Designing a minibinder for the edge of a beta strand

The edge of a beta strand poses a double chemical problem. Its backbone offers hydrogen bonds only to a partner that lines up precisely, and that partner must also accommodate the side chains nearby. On this target, a G domain-containing protein from unclassified Theionarchaea, those include bulky tryptophans and charges of both signs.

The target sequence, which may be one domain of the protein: MWKFTDLENHRCLILGELNTGKTSLTQALLNEAEALRRSIAVIDMAPHKKTGVGGKLVCDCDNNCDYYTTEIATPRLSGKTPEEVINLAELNKQRIDNLLEKYTPRDVLFINDVSIYLQRGDVKKVVSIMSLSKTCIINGYFGTKLGNDPFSQEERTKMKELQNHCDRIVWR

The starting design, a minibinder of 67 residues: QVELTAEELAEMGPDALEDMKEAVEEINEENADNPDDMGSFIFDPRTDRYFFPNAELLRRLEELQRQ

The two are predicted to dock like this:
């Protein structure tokens, strides 16, 4: 198992298909960072867990961890048409953009489920947030099990672009 | 931990990286109920190096390539 200290002072992206334990690994690393008393910010872009999909991180905010989240739709699970999928992803993007306006950086940044933002969001915005922290541990979906339609291809393209700004790509 | 350069990985075969991703998927399917036993590897794109937590992933890669 990878430890937080293996990834400290790196900009790390945890990638993989659905249900490969990306969130569980991220949670374990967060717990270790808290035990080490690091100055932590968490930006949680995940929906509430439904049917084994999604799920927010648990953060012990004893003054060393700031937790940022908002309500997040599940576009591919809830959308009944391609247009509804896009509209829900756009809603997620707007909600997350509003959340990020209030963001104040810490030394260690965790981002949960960044791919849900990148379905319609700007990679440059994520990169700018990442640049404010010495340690970034970010997870997101990267795969083909949710489809290869143009919407899914754009998500993957943006996830590939984000990889260019990371110095540790954790394949899970 | 075990470390390979991208060149060392490519010398194992033209499909070595894809086989390695497949090996991770196999480990994760076998250990779906045990997150602590799930596989992973790390790629450092700045130095073109791969890091593995132990030798098991490399052993599975070698098995896939014999097929």
């Amino acid at each position: 198992m990878w430890k937080f200290t293996d990834l400290e002072n790196h900009r790390c992206l945890i990638l993989g298909e659905l249900n490969t334990g990306k969130t569980s690994l991220t949670q374990a690393l967060l717990n270790e960072a808290e035990a080490l008393r690091r100055s932590i910010a968490v930006i949680d872009m995940a929906p509430h867990k439904k049917t084994g999909v999604g799920g927010k991180l648990v953060c012990d905010c004893d003054n060393n961890c700031d937790y940022y989240t908002t309500e997040i739709a599940t576009p591919r699970l809830s959308g009944k048409t391609p247009e509804e999928v896009i509209n829900l992803a756009e809603l997620n993007k707007q909600r997350i953009d509003n959340l990020l306006e209030k963001y104040t950086p810490r030394d260690v940044l965790f981002i949960n489920d960044v791919s849900i933002y990148l379905q319609r969001g700007d990679v440059k915005k994520v990169v700018s947030i990442m640049s404010l922290s010495k340690t970034c541990i970010i997870n997101g979906y990267f795969g083909t099990k949710l489809g290869n339609d143009p919407f899914s291809q754009e998500e993957r393209t943006k996830m590939k672009e984000l990889q260019n700004h990371c110095d540790r790509i954790v394949w899970r | 931990q075990v470390e390979l350069t991208a060149e060392e990985l490519a010398e194992m075969g033209p499909d070595a990286l894809e086989d390695m991703k497949e090996a991770v998927e196999e480990i994760n399917e076998e250990n779906a109920d045990n997150p602590d036993d799930m596989g992973s590897f790390i790629f450092d794109p700045r130095t073109d190096r791969y890091f593995f937590p132990n030798a098991e992933l490399l052993r599975r890669l070698e098995e896939l390539q014999r097929q």

All structures and changes in binding described here were computed, and none was measured.

In the starting model, the binder's second strand ran beside the target's C-terminal strand, with binder F41 and F43 pairing backbone to backbone with target W171 and I169. Binder Q1, S40, I42, F51 and P53 gathered around the target's W2, while binder D44 and R46 formed salt bridges with target R168 and D167. A script chose the substitutions, and each mutant was compared with the parent sequence, meaning the best design up to that point.

N28Y had essentially no effect on predicted binding. The asparagine, in the binder's second helix, had only grazed the target's T20 and R172. Tyrosine reached further, resting against target N19 and T20 and hydrogen bonding to the N19 backbone. Losses elsewhere, including the hydrogen bond from the backbone of binder P35 to target R172, may have offset that gain. The parent sequence stayed as it was.

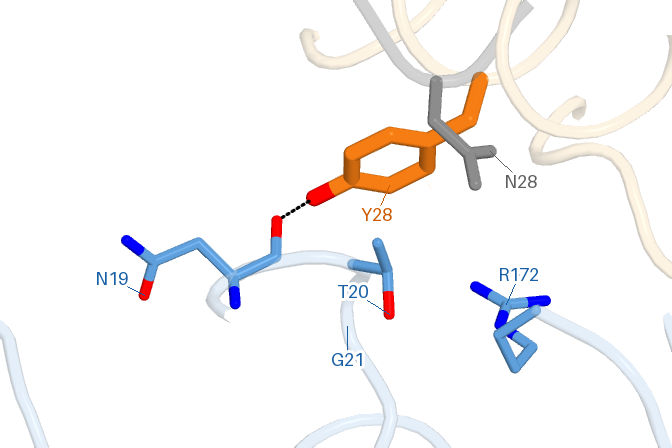
N28Y near target N19, T20 and R172, with the old side chain in gray, the new one in orange and target residues in blue. In every panel, a dashed line is a polar contact in that particular model; a bond that most other predictions lack is treated as absent in the text.

N28L appeared, in the model, to leave binding to the target about the same. Leucine settled against target T20 and R172, but binder P35 lost its hydrogen bond to that arginine and binder S40 no longer lay against it. Again, contacts seem to have been traded with no net benefit, and N28 was kept.

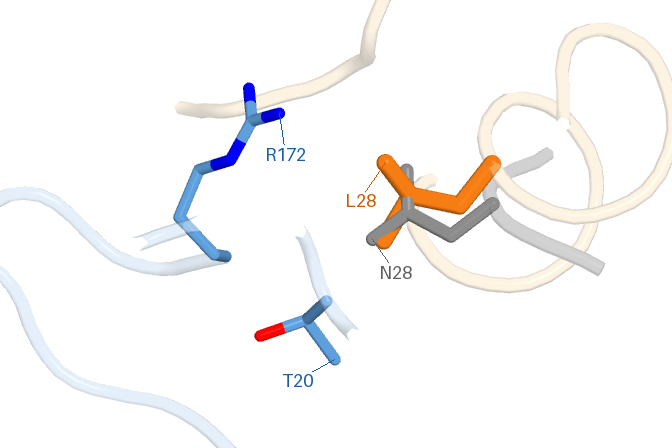
N28L beside the target's T20 and R172.

For S40E, the computed result was weaker binding. The serine, in the loop just before the binder's pairing strand, had hydrogen bonded to target W2 and leaned on R172. Glutamate bonded to the W2 backbone and formed a salt bridge with R172. Those contacts look attractive and do not explain the decline, though fitting a longer, charged group here may cost more than the bridge repays.

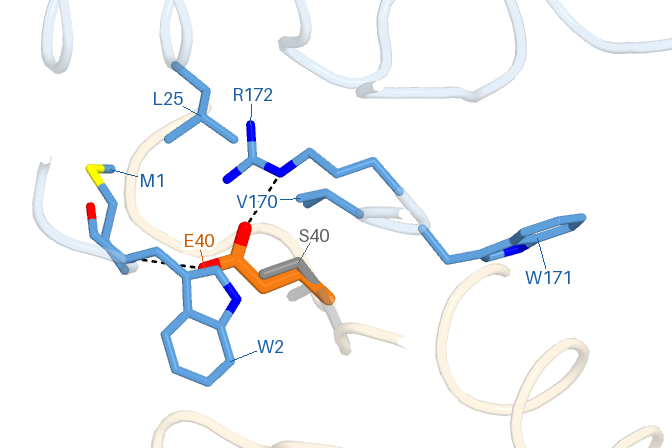
S40E among target residues including W2, V170 and R172.

F41E greatly weakened predicted binding. The phenylalanine had lain against target W171 while its backbone paired with the same residue, and the mutant could not be placed reliably on the target. Glutamate lacks a broad nonpolar face and is less suited to beta strands, so it may have undermined both interactions.

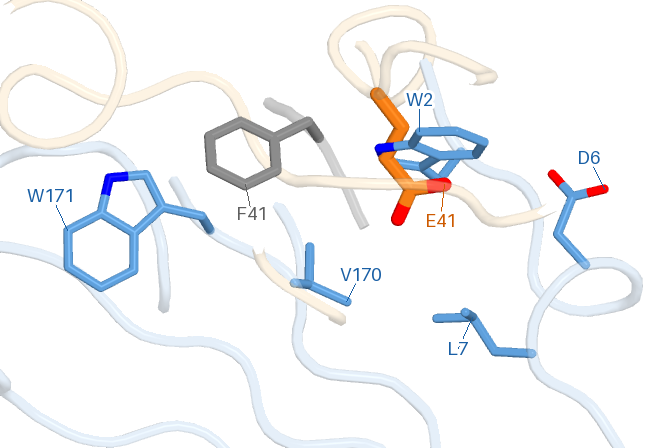
F41E laid onto the parent sequence's pose, near target W2, V170 and W171.

D44K appeared to impair modelled binding severely. The aspartate, further along the binder's pairing strand, had formed a salt bridge with target R168. With lysine, no dependable arrangement of the complex emerged. A likely reason is that the substitution replaced an attraction with repulsion between positive charges.

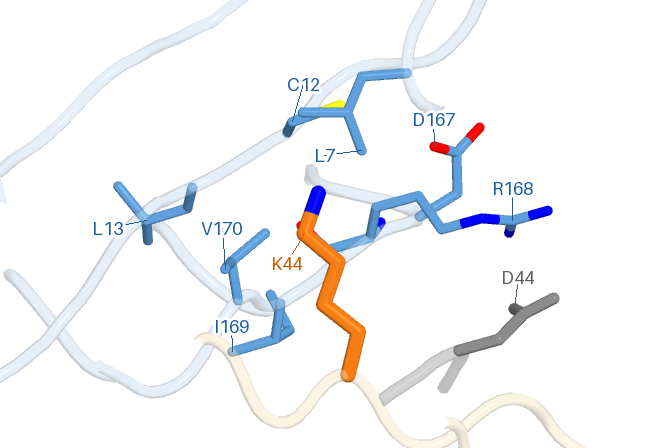
D44K laid onto the parent sequence's pose, near target D167, R168 and I169.

For I42Y, the calculation gave weaker binding. The isoleucine had projected from the binder's strand to touch target W2, R168 and V170. The mutant's position on the target was uncertain, but a long, rigid ring may simply fit poorly in a space that suited a compact, branched side chain.

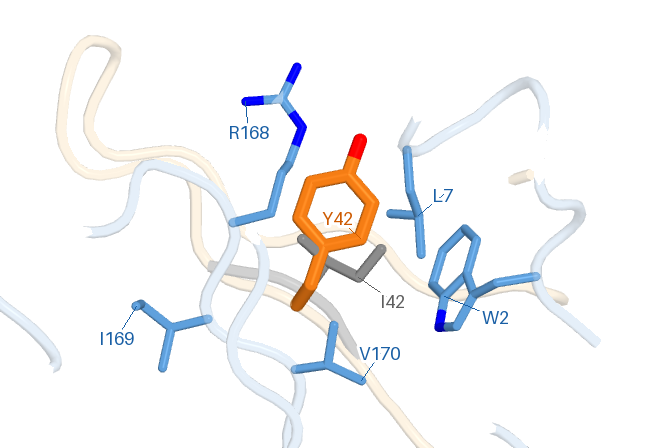
I42Y with target residues including W2, R168 and V170.

F41L weakened predicted binding. Leucine kept this strand position hydrophobic, yet the model gave no trustworthy placement for the binder. Taken with F41E, this suggests that nonpolar character supplies only part of what is needed beside target W171, and that the size or flatness of the phenyl ring also matters.

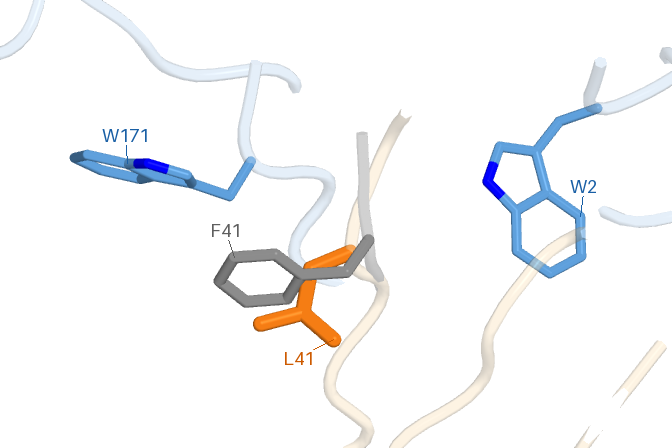
F41L beside the target's W2 and W171.

G39Y appeared to improve binding greatly in the prediction, and this mutant became the parent sequence. Local contacts do not explain the gain, since both glycine and tyrosine at this loop position only brushed target W171 and R172. Elsewhere, binder N28 gained a hydrogen bond to the backbone of target T20, binder E25 came against the similarly charged target E17, and binder P35 lost its bond to R172. Replacing a flexible glycine may have steadied the loop leading into the pairing strand, although that is conjecture.

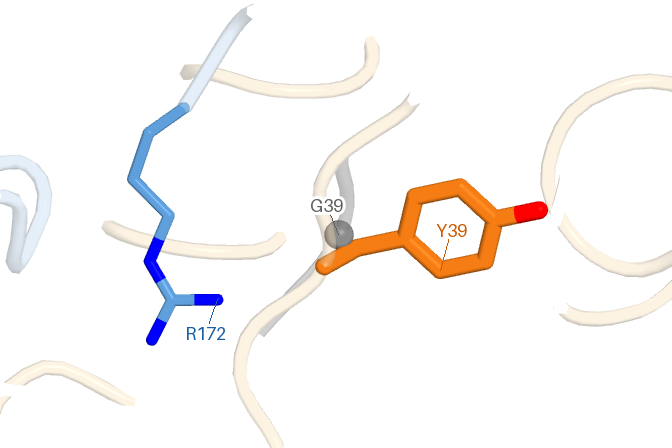
G39Y near the target's R172.

For K21Y, computed binding was weaker. Both side chains reached from the binder's second helix to target W171, so the ring added no new partner. Among several shifts elsewhere, binder V24 lost contact with target R172. Lysine's flexible hydrocarbon stem can lie along a tryptophan ring, and tyrosine may have made the helix sit less comfortably.

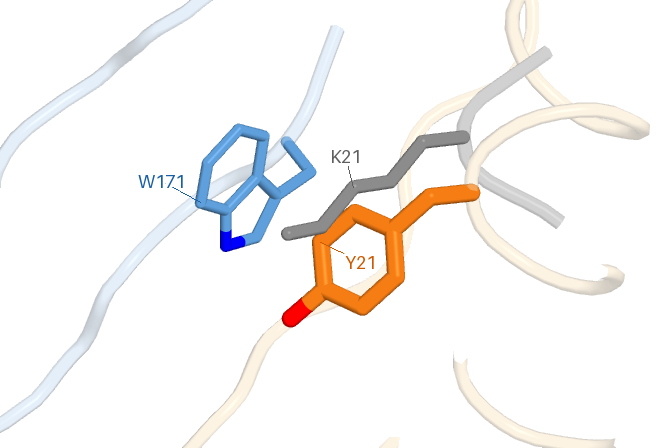
K21Y beside the target's W171.

F41Y reduced predicted binding. Tyrosine preserved both the backbone pairing and the side-chain contact with target W171, but binder K21 came away from that tryptophan and binder V24 from target R172. The added hydroxyl may have disturbed the neighboring helix. With glutamate and leucine also disfavored, the position seemed to prefer a wholly nonpolar aromatic ring.

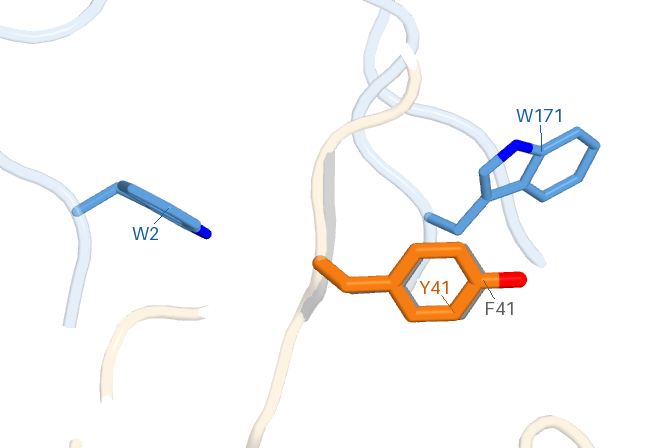
F41Y with the target's W2 and W171.

S40K appeared to damage modelled binding badly. In the parent sequence, the serine hydrogen bonded to target W2 through both backbone and side chain while touching R172. The lysine mutant had no reliable bound structure. Length is a plausible problem, as with glutamate, perhaps compounded by a positive charge beside the target's arginine.

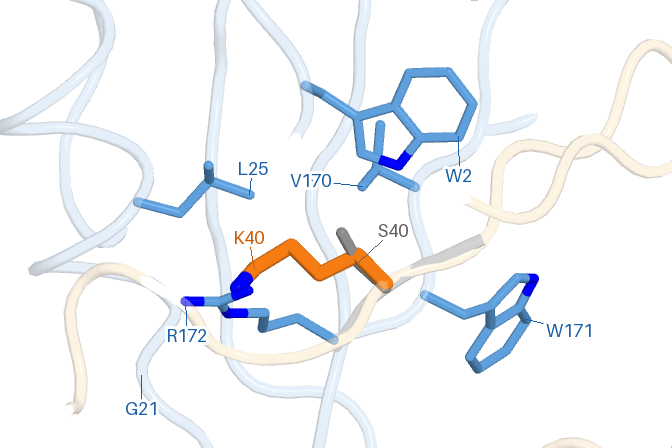
S40K laid onto the parent sequence's pose, near target W2, W171 and R172.

For Q1K, the computed result was essentially unaltered binding. Lysine at the binder's N-terminus kept the contact with target W2 and added a salt bridge to target D6. An ion pair at a chain end often earns little, because water competes for the charges and a mobile residue must be held still. The substitution was not carried forward.

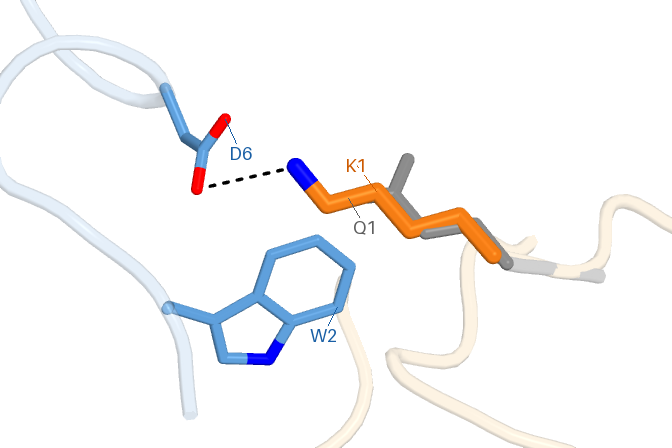
Q1K near the target's W2 and D6.

I42L weakened predicted binding. Leucine touched the same target residues as isoleucine, W2, R168 and V170, so the contacts alone offer no explanation. Isoleucine branches right next to the backbone, a shape that favors beta strands. Neither leucine nor tyrosine has that shape, which could account for both results.

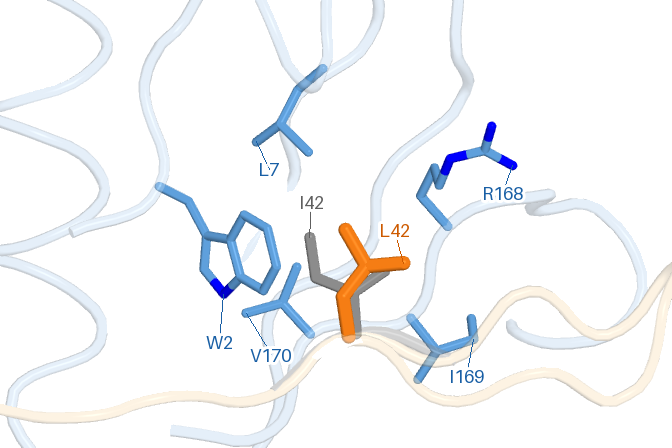
I42L among target residues including W2, R168 and V170.

S40Q appeared to impair binding sharply in the calculation. The serine's hydrogen bonds to target W2 gave way to a complex too uncertain to interpret. Because glutamine is neutral, charge alone cannot explain the pattern here. Acidic, basic and neutral replacements all fared worse and all were longer than serine, which points to limited room.

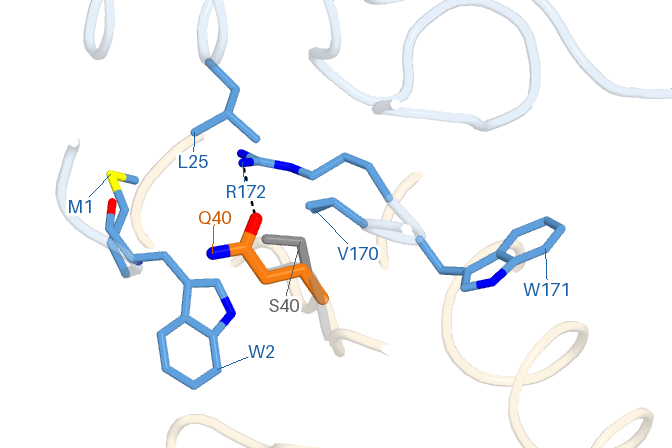
S40Q with target residues including W2, V170 and R172.

For D36M, the prediction was weaker binding. The aspartate in this binder loop had scarcely reached target M1, whereas methionine made fuller contact. However, binder E25 lost a salt bridge with target K145, and binder N28 lost its hydrogen bond to target T20. The loop's gains, which included contacts from binder P35 and M38, may have come at the helix's expense.

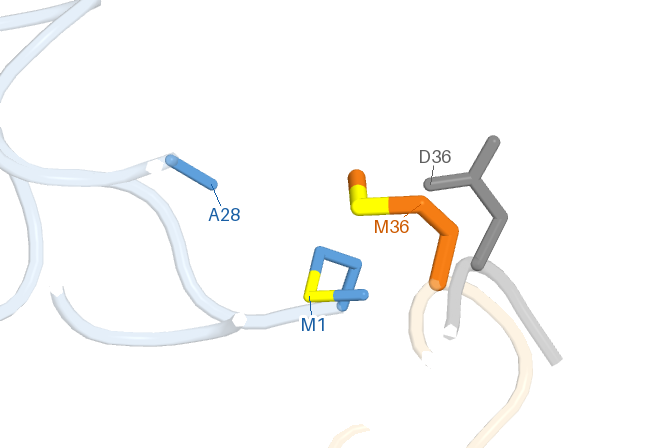
D36M near the target's M1 and A28.

P35L lowered predicted binding. Leucine rested on target S24 as proline had, but binder N28 lost both its hydrogen bond and its close fit with target T20. Proline restricts the backbone, so its value may lie in shaping this loop and positioning the nearby helix.

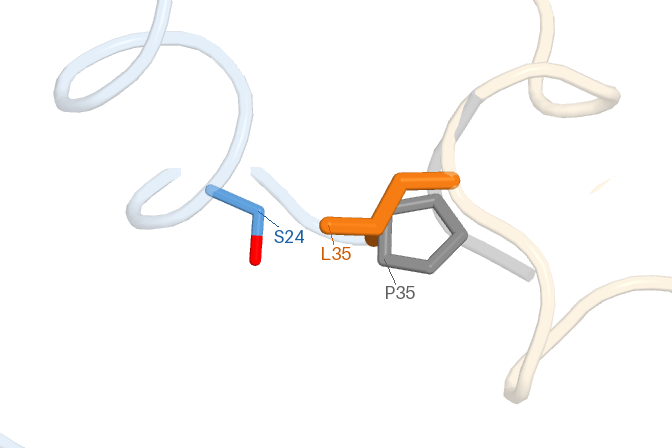
P35L beside the target's S24.

P45K appeared to improve modelled binding, and it joined G39Y in the parent sequence. The proline, just past the binder's pairing strand, had simply touched target D167. Lysine lay against target C166 and D167, hydrogen bonded to the backbones of Q163, N164 and C166, and paired its own backbone with that of D167. The chemistry suggests a double benefit: lysine has the backbone NH that proline lacks, and its positive tip suits the carbonyl oxygens exposed at the end of a target helix. That apparently outweighed the loss of contacts from binder E25, N28 and F43.

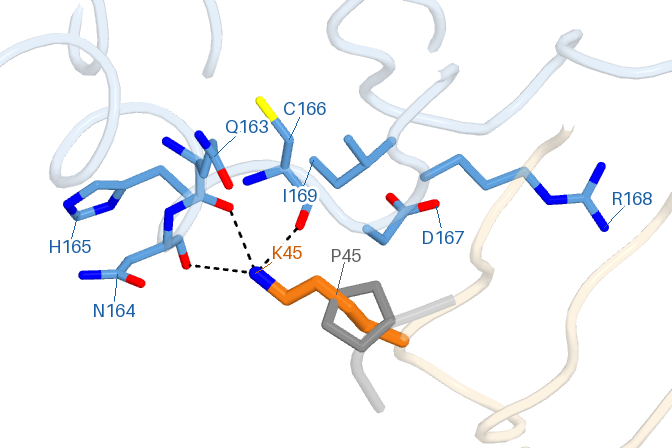
P45K with target residues including Q163, N164, C166 and D167.

For P53K, computed binding was much weaker. This loop proline had sat against target W2, while lysine only skimmed M1 and W2, and binder S40 lost its backbone hydrogen bond to the tryptophan. The same exchange that helped at position 45 probably removed part of a snug nonpolar seat here, and P53 was kept.

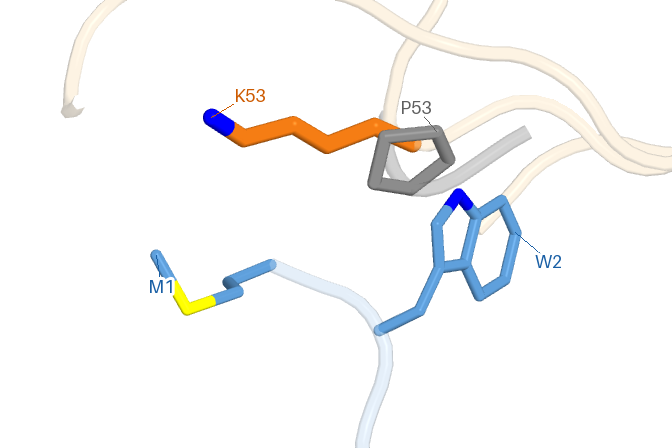
P53K near the target's M1 and W2.

The best design overall was G39Y+P45K, with a confidently modelled interface and predicted binding far better than at the start: QVELTAEELAEMGPDALEDMKEAVEEINEENADNPDDMYSFIFDKRTDRYFFPNAELLRRLEELQRQ

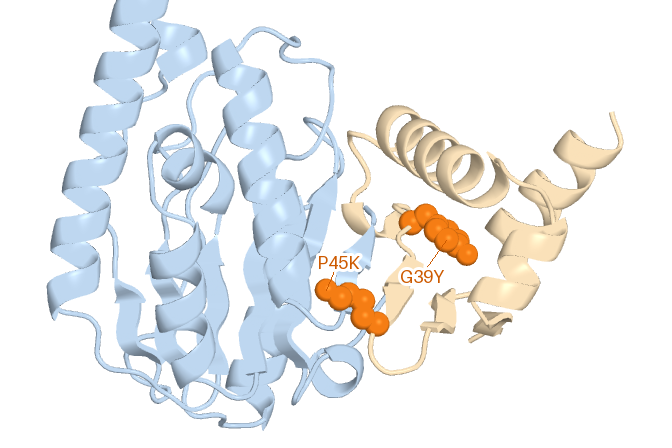
The final complex, with the target in pale blue, the binder in pale orange and the side chains of G39Y+P45K as orange spheres.

Taken together, the predictions favored a binder that pairs a strand with the target's I169 and W171, here through F43 and F41, and fits closely around both tryptophans. On the binder, that meant phenylalanine at 41 and lysine at 21 against target W171, with a small hydrogen-bonding serine at 40, a branched isoleucine at 42 and a proline at 53 around target W2.

At the strand's other end, the favored design matched charges, with binder D44 facing target R168 and binder R46, which was never varied, facing target D167. Lysine at binder position 45 supplied hydrogen bonds to the target's backbone. In the loop before the strand, the predictions preferred proline at 35, aspartate at 36 and, strongly, tyrosine over glycine at 39, possibly for their effects on loop shape.

The changes to avoid, according to the models, were longer side chains at binder position 40, a reversed charge at 44, lysine at 53, and even conservative swaps at 41 and 42. Extra contacts at positions 1 and 28 brought no predicted benefit, so a new contact is best judged alongside what happens to the rest of the interface.